Side-chain swaps in a minibinder against a Vallitalea YlbF family regulator

The starting design was a 78-residue minibinder with three helices, modelled against a YlbF family regulator from Vallitalea, or possibly one domain of it. Nothing was measured in the lab; all structures and binding effects here are computational predictions.

Target sequence: MDIEKKTMEIINLIKNTEEFKNAKDIRSRILKDANLTAMIKNFQSRQAELYRRNLPPQQMELEMKKIADNFERMSSNTIIKDYAQAVQQVQGIIYNSNMTILESIDEELNI

Starting binder: DEFDEFKLKLYFSMFRYIARAYREARRRGASPEELEQLREQLINLRNNLKDFRSKLDPDSKLSKYAKFLLRMIRAALS

Here is the predicted structure of the unmutated complex.
């Protein structure tokens, strides 16, 4: 109710940050290039399929390393590298906001 | 370890995929079997993330990020 309304206001503030605008700009440049778009979609598909395999921890670690190696090769393209960094900056903003909320509540409720 | 940050990003990505799939399946009225499969994927993700976090420096930023994600997964399972 009031919390949901305020949450939407926070979302709008995040969407108006320079970090978010930069990420969207780079994303639009990627979407105009069919090869870059295919690379990103394939990378995302590999991540999505990993969770469906119900892998034990050791195998999960090995598959994540394969994905990391593939991402490193993709990141030789500067547009891909810039996009990954831009998304990370936006994720940082979201994380810091959420972490502040959680730590404040944990402190009050002694949990 | 440089690889640890990448792994954590993958855990966040997998959670987003499963959580979205779960919300869409619920909205669509998916079968109990499909919903249970998605729940099992969240449980497996939680177990893997707990193991991953256990190997991190408990005072590190990565450990704090992993703790946050674990809380999100537990909320989704509730």
């Amino acid at each position: 109710m009031d919390i949901e309304k305020k949450t939407m206001e926070i979302i709008n503030l995040i969407k108006n940050t320079e970090e978010f605008k930069n990420a969207k700009d780079i994303r639009s440049r990627i979407l105009k290039d069919a090869n870059l778009t295919a690379m990103i979609k394939n990378f995302q598909s590999r991540q999505a399929e990993l969770y469906r395999r119900n892998l034990p921890p050791q195998q999960m670690e090995l598959e994540m390393k394969k994905i990391a190696d593939n991402f490193e090769r993709m990141s030789s393209n500067t547009i891909i590298k810039d996009y990954a960094q831009a998304v990370q900056q936006v994720q940082g903003i979201i994380y810091n906001s959420n972490m502040t909320i959680l730590e404040s509540i944990d402190e009050e409720l002694n949990i | 370890d440089e690889f640890d940050e990448f792994k954590l990003k993958l855990y966040f990505s997998m959670f987003r995929y499963i959580a979205r799939a779960y919300r869409e399946a619920r909205r669509r009225g998916a079968s109990p079997e499909e919903l249970e499969q998605l729940r099992e994927q969240l449980i497996n993700l939680r177990n893997n993330l707990k193991d991953f976090r256990s190997k991190l420096d408990p005072d590190s930023k990565l450990s704090k990020y992993a703790k946050f994600l674990l809380r999100m997964i537990r909320a989704a399972l509730s």

Binder helix 1 made most of the contacts. Its F3, F6 and L10 lay along a largely hydrophobic stretch including target M64, I67, A68 and F71, while its M14, Y17 and I18 gathered around target Y51. Helix 2 met the target's N54 to P57 loop, and helix 3 lay against target Y95, N98, L102 and D106.

A script chose the swaps, and each variant was built on the current lead and compared with it. Swaps always refer to the binder, and target residues are labelled as such.

1. All told, the Q41L plus N48Q variant was predicted to bind more weakly. Both sites were on helix 2. L41 rested on target R52 and N54, which the glutamine had only grazed, and Q48 kept the hydrogen bond to the target L55 backbone. However, binder K7, L10 and I18 each lost a packing contact. Helix 1 may have shifted, though it also gained contacts, and neither swap could be singled out.

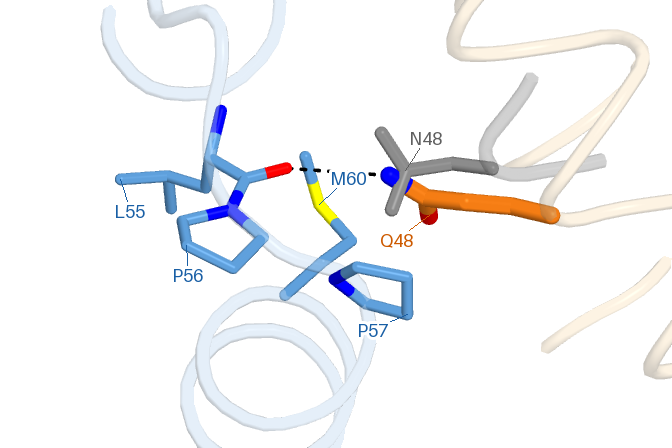
N48Q beside target L55, P57 and M60, with the old side chain gray, the new one orange and target residues blue. The close-ups each come from a single predicted structure, whose polar contacts are dashed; the discussion ignores those that don't recur across predictions.

2. The predicted effect of K64F on binding was essentially null. On helix 3, the lysine had hardly reached target Y95 and M99, whereas the ring lay against target M99, L102, E103 and D106. Two of those are acidic, poor company for phenylalanine, which may explain why more contact brought no benefit.

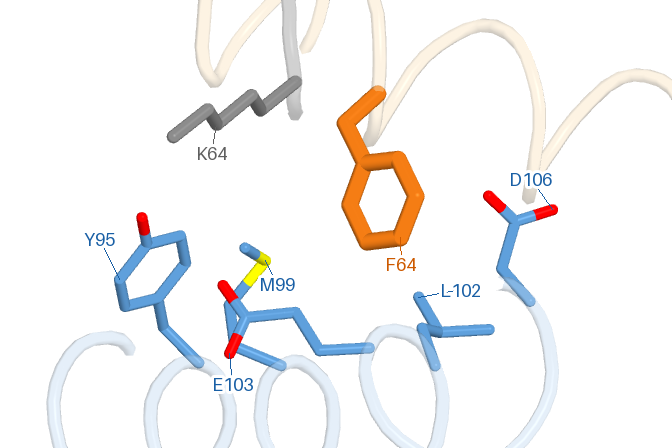
K64F with target Y95, M99, L102, E103 and D106.

3. With Y11F and M14V swapped into helix 1, the binder ended up far weaker in the prediction. Y11 had leaned on target M64, and M14 had reached target L50, Y51 and M60. The variant could not be placed reliably, so there were no new contacts to read. A short, branched valine plausibly could not fill the space that methionine had.

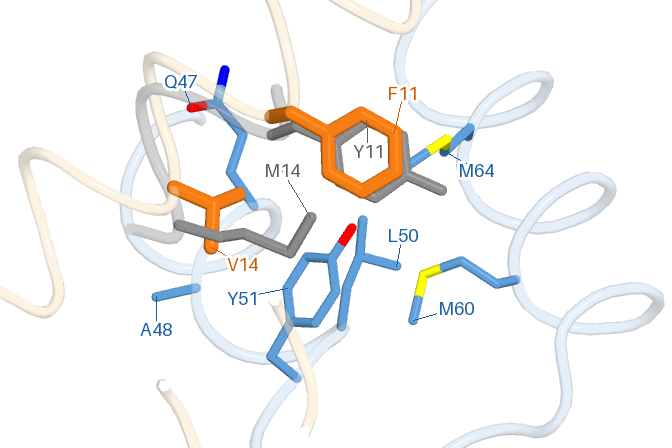
M14V and Y11F near target L50, Y51, M60 and M64.

4. For K9I with Y17I, expected binding was on par with the current lead's. Position 9 stayed peripheral, brushing target Q91 instead of Q88. Isoleucine at 17 sat against target Y51 as tyrosine had, suggesting that this helix 1 contact did not require a ring.

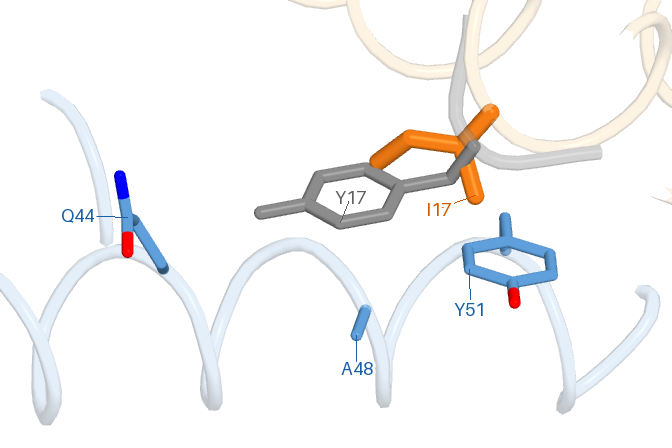
Y17I with target Q44, A48 and Y51.

5. Given F3W, predicted binding rose, and this variant became the current lead. Near the start of helix 1, phenylalanine had touched target M64, K65 and A68, and tryptophan kept the first two. Farther away, binder F12 gained target Y95, while binder Y65 hydrogen-bonded to target N96 and met target M99. The larger ring may have seated the whole binder better, since its own contacts did not explain the gain.

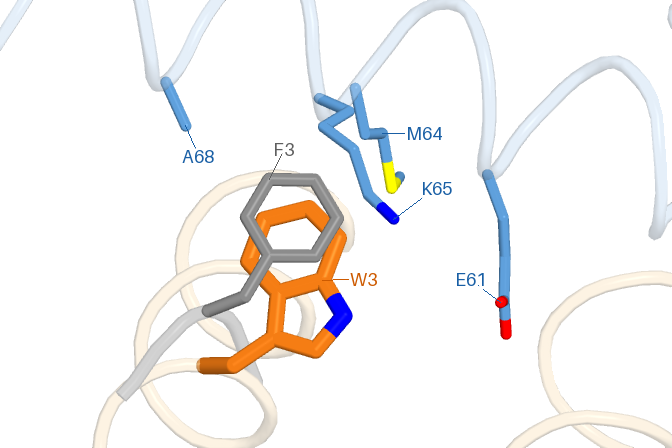
F3W against target E61, M64, K65 and A68.

6. Overall, the N44L plus K67Y variant was modelled as binding far more weakly. N44 on helix 2 had hydrogen-bonded to the target L55 backbone. Leucine touched the same loop without that bond, and binder N48 lost hold of target M60. On helix 3, K67 had skimmed target I111, and tyrosine found no lasting partner. A poorer fit at the loop was one possible cause.

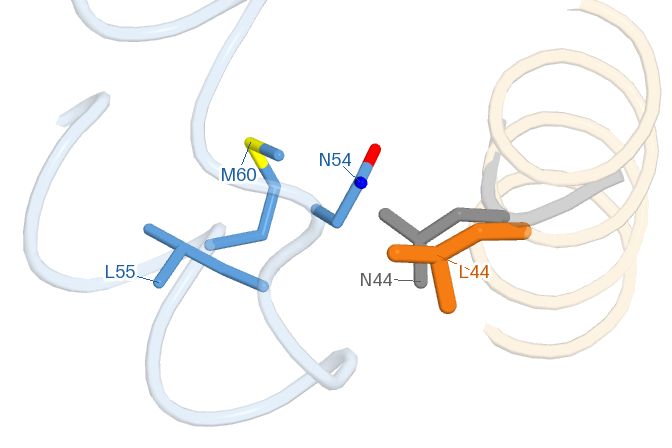
N44L beside target N54, L55 and M60.

7. F6I with Q41L came out as unfavorable for predicted binding. F6 had nestled among target I67, A68 and F71, but the smaller isoleucine made no consistent contact, and neighboring binder L10 lost target I67. L41 simply met target R52, as glutamine had. Vacating a hydrophobic patch looked the likelier problem, although Q41L had now appeared in two weaker variants.

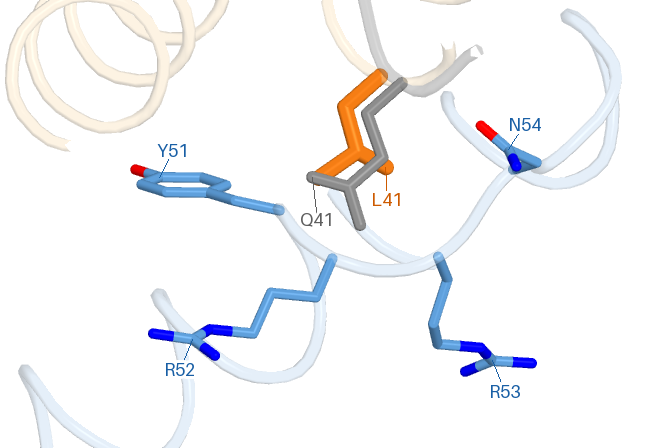
Q41L with target Y51, R52, R53 and N54.

8. Swapping in Y17W and N44L left a much weaker binder, according to the model. Tryptophan stayed on target Y51 but gave up the tyrosine's hydrogen bond to target R52. As in variant 6, L44 lacked the bond to the target L55 backbone, and binder N48 lost target M60. Two large drops sharing N44L cast suspicion on leucine there, without isolating it.

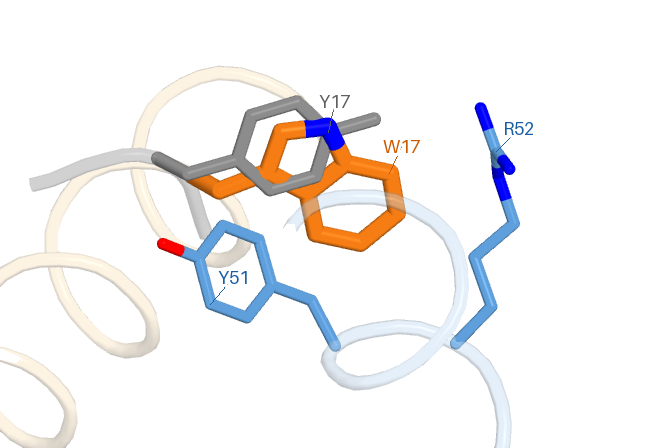
Y17W next to target Y51 and R52.

9. For A21E with Q41W, binding was expected to be stronger than the current lead's, and both swaps were kept. On helix 1, alanine had made no stable contact, while glutamate formed a hydrogen bond with target Y51 and a salt bridge with target R52. From helix 2, W41 covered both residues, where glutamine had met only the arginine. A carboxylate and a broad ring both suit a tyrosine and arginine pair, so either could have helped.

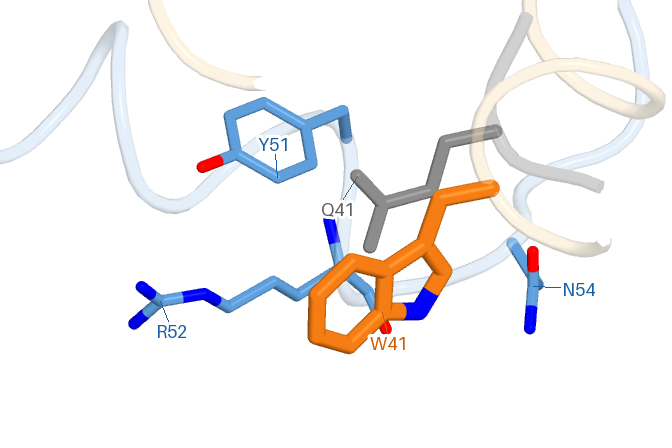
Q41W with target Y51, R52 and N54.

10. Computed binding stayed level with F68Y. The helix 3 phenylalanine had rested on target L102. Tyrosine added packing on target N98 and M99, and its hydroxyl allowed a hydrogen bond to the asparagine. Such a bond has to replace bonds to water, which might be why it did not pay off here.

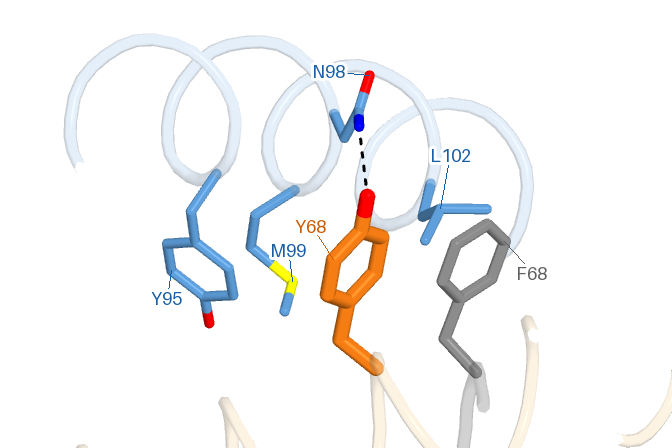
F68Y among target Y95, N98, M99 and L102.

11. On balance, the K61R plus L62I variant was predicted to bind no differently. Neither helix 3 position had been in regular contact before. R61 lay against target Y95 and made a backbone hydrogen bond with it, while I62 only brushed it. These additions at the rim apparently mattered little.

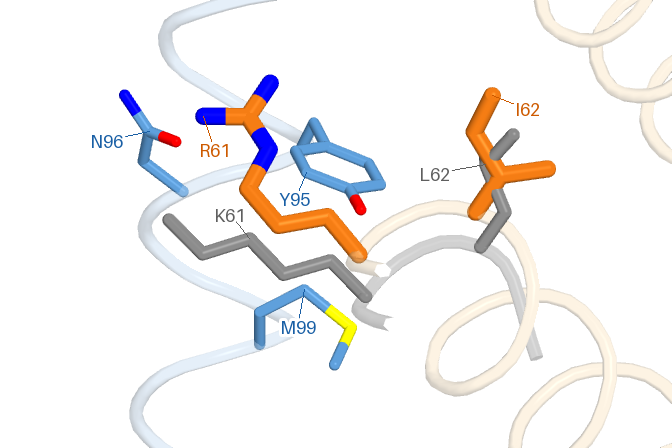
K61R and L62I near target Y95, N96 and M99.

12. The modelled effect of L62V on binding was negligible. Neither leucine nor valine kept contact with the target, so trimming this side chain cost the interface nothing obvious. Binder K61 picked up a backbone hydrogen bond with target Y95, showing that arginine was not needed for it.

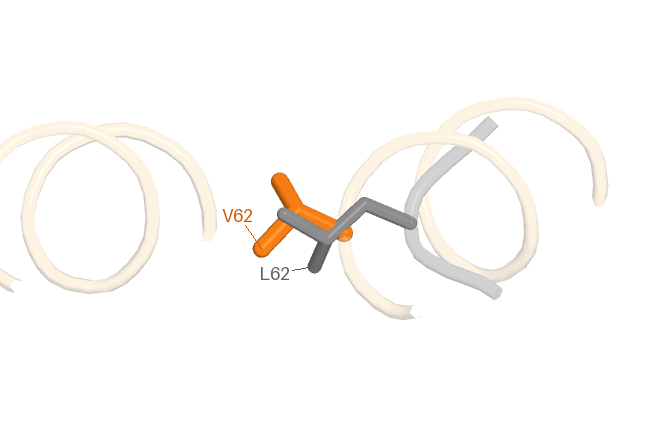
L62V, with no target residue close enough to draw.

13. With Y11F and Y17M swapped in, the binder ended up stronger in the prediction and took over as the current lead. F11 touched target M64 just as tyrosine had. Y17 had met only target Y51, but flexible methionine spread across target Q44, Q47, A48 and Y51. Binder W3 also gained a hydrogen bond to target E61, while binder M14 lost target M60. The contacts pointed to M17, though it was not tested alone. Seeing Y11F tolerated also made M14V the likelier culprit in variant 3.

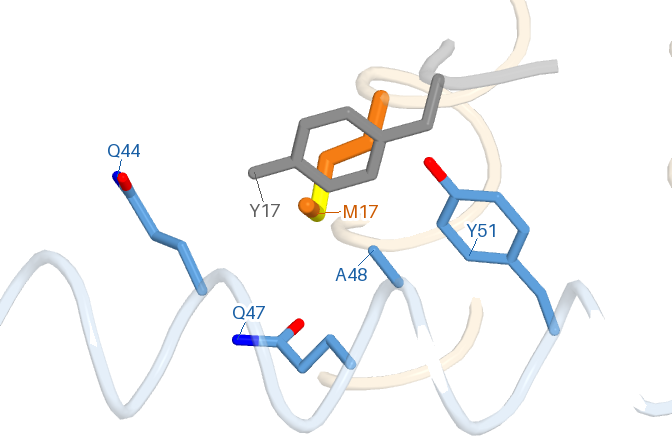
Y17M along target Q44, Q47, A48 and Y51.

14. For E21D with E40Y, expected binding roughly matched the current lead's. The shorter aspartate fell back to a glancing touch on target Y51 and R52, losing the hydrogen bond and salt bridge. On helix 2, Y40 settled against target N54, which glutamate had scarcely reached. Either that compensated, or the polar contacts of E21 were worth less than they looked.

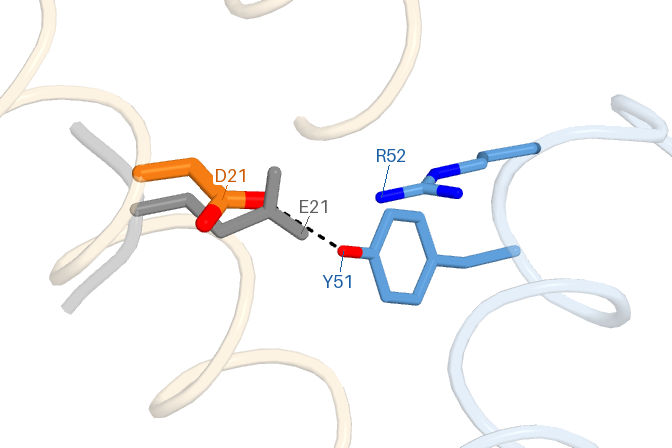
E21D facing target Y51 and R52.

15. Given N44M and F68Y, predicted binding held steady. Methionine stayed on target N54 but lost the bond to the target L55 backbone, while Y68 again bonded to target N98. Losing the loop hydrogen bond was therefore not always costly. If N44L drove the earlier drops, leucine's branched shape may have been the trouble.

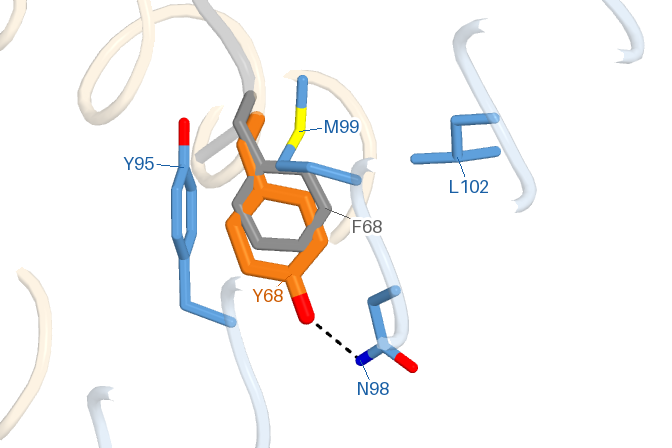
F68Y with target Y95, N98, M99 and L102.

16. Taken together, Y65V and F68L gave a variant predicted to bind about the same. Both aromatics had touched target Y95. Valine made no lasting contact, and leucine kept only target N98, M99 and L102. This part of helix 3 seemed able to manage without either ring.

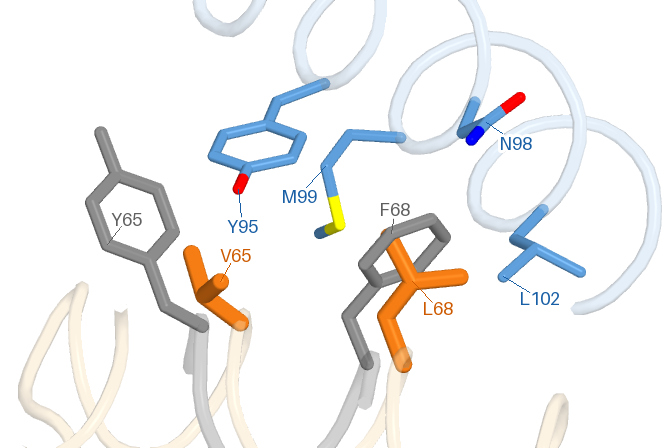
F68L and Y65V near target Y95, N98, M99 and L102.

17. R16S with K64R had no clear effect on computed binding. On helix 1, serine gave up the arginine's faint touch on target Q91. On helix 3, R64 formed a salt bridge with target E103, where lysine had only grazed target Y95. The charges matched, but a pair exposed to water often contributes little.

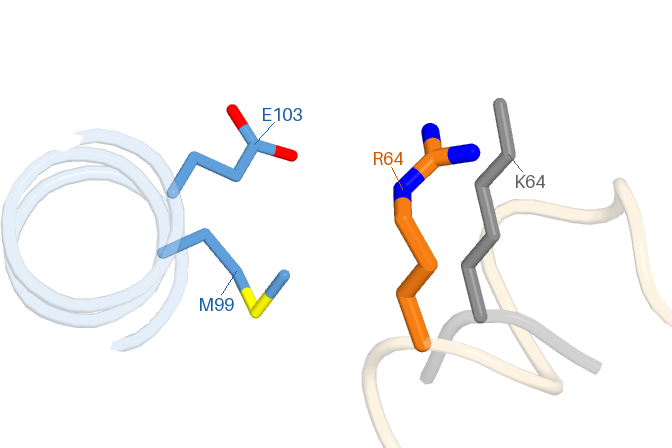
K64R beside target M99 and E103.

18. Swapping in Y65K and F68Y produced a stronger predicted binder, which became the current lead. K65 kept the contact with target Y95, presumably through its hydrocarbon stem, and Y68 added the hydrogen bond to target N98. Binder K64 now met target M99 and paired with target E103, and binder R16 reached target Q91. F68Y alone had been neutral on an earlier lead, so the gain may have come from Y65K or the combination.

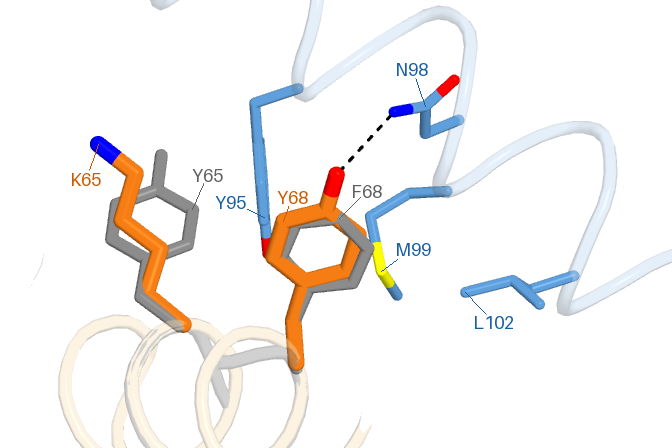
F68Y and Y65K against target Y95, N98, M99 and L102.

19. For K9R, expected binding was in line with the current lead's. Arginine kept the lysine's packing on target Q88 and added a hydrogen bond to it. As in variant 4, this edge of helix 1 seemed indifferent to the change, and the swap was not kept.

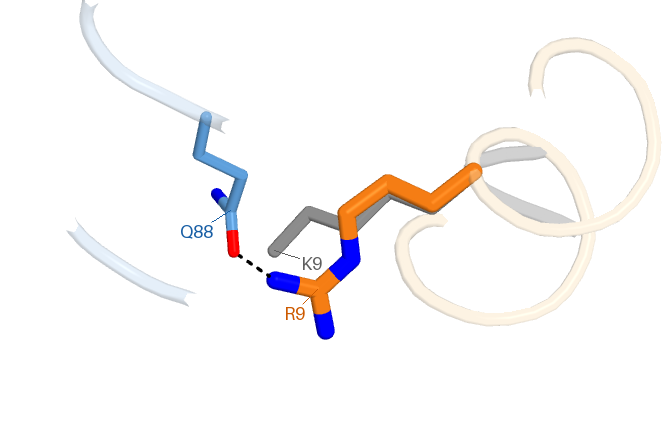
K9R next to target Q88.

The best design overall was variant 18, carrying F3W, Y11F, Y17M, A21E, Q41W, Y65K and F68Y. It was predicted to bind far better than the starting design, with a confidently modelled interface.

Final binder: DEWDEFKLKLFFSMFRMIAREYREARRRGASPEELEQLREWLINLRNNLKDFRSKLDPDSKLSKKAKYLLRMIRAALS

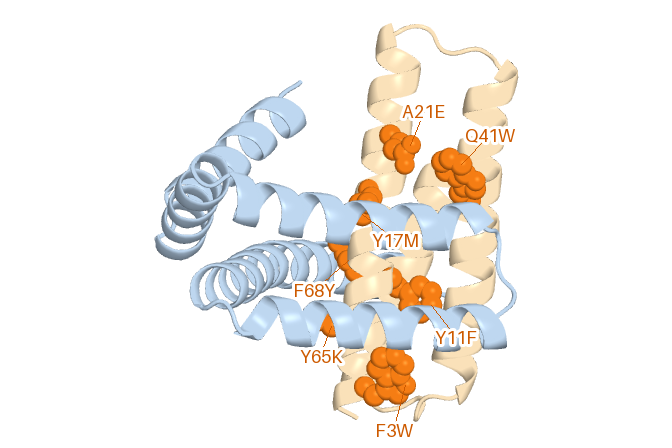
The final complex, with the target pale blue, the binder pale orange and side chains that differ from the start as orange spheres.

For this target, the predictions favored large hydrophobic side chains along binder helix 1. That meant tryptophan at 3, the only swap that helped on its own, with F6, L10 and F11 completing the cover over target M64, I67, A68 and F71. Around target Y51 and R52, they favored methionines at 14 and 17, plus glutamate at 21 paired with tryptophan at 41. Binder K7 and S13 supplied polar contacts to target E61 and Q47, but were never varied.

At the target loop, the predictions supported keeping asparagines at binder 44 and 48, both bonded to the target L55 backbone, though methionine was tolerated at 44. Helix 3 was more forgiving, and did best with K65 and Y68 together on the face running from target Y95 to L102.

The swaps to be wary of were shrinking binder F6 or M14 and putting leucine at 44 or 41. N48Q, K67Y and Y17W also appeared only in variants predicted to be weaker, and all of these warnings rest on paired swaps. Extra contacts at binder 9, 61 or 64 did not in themselves improve predicted binding.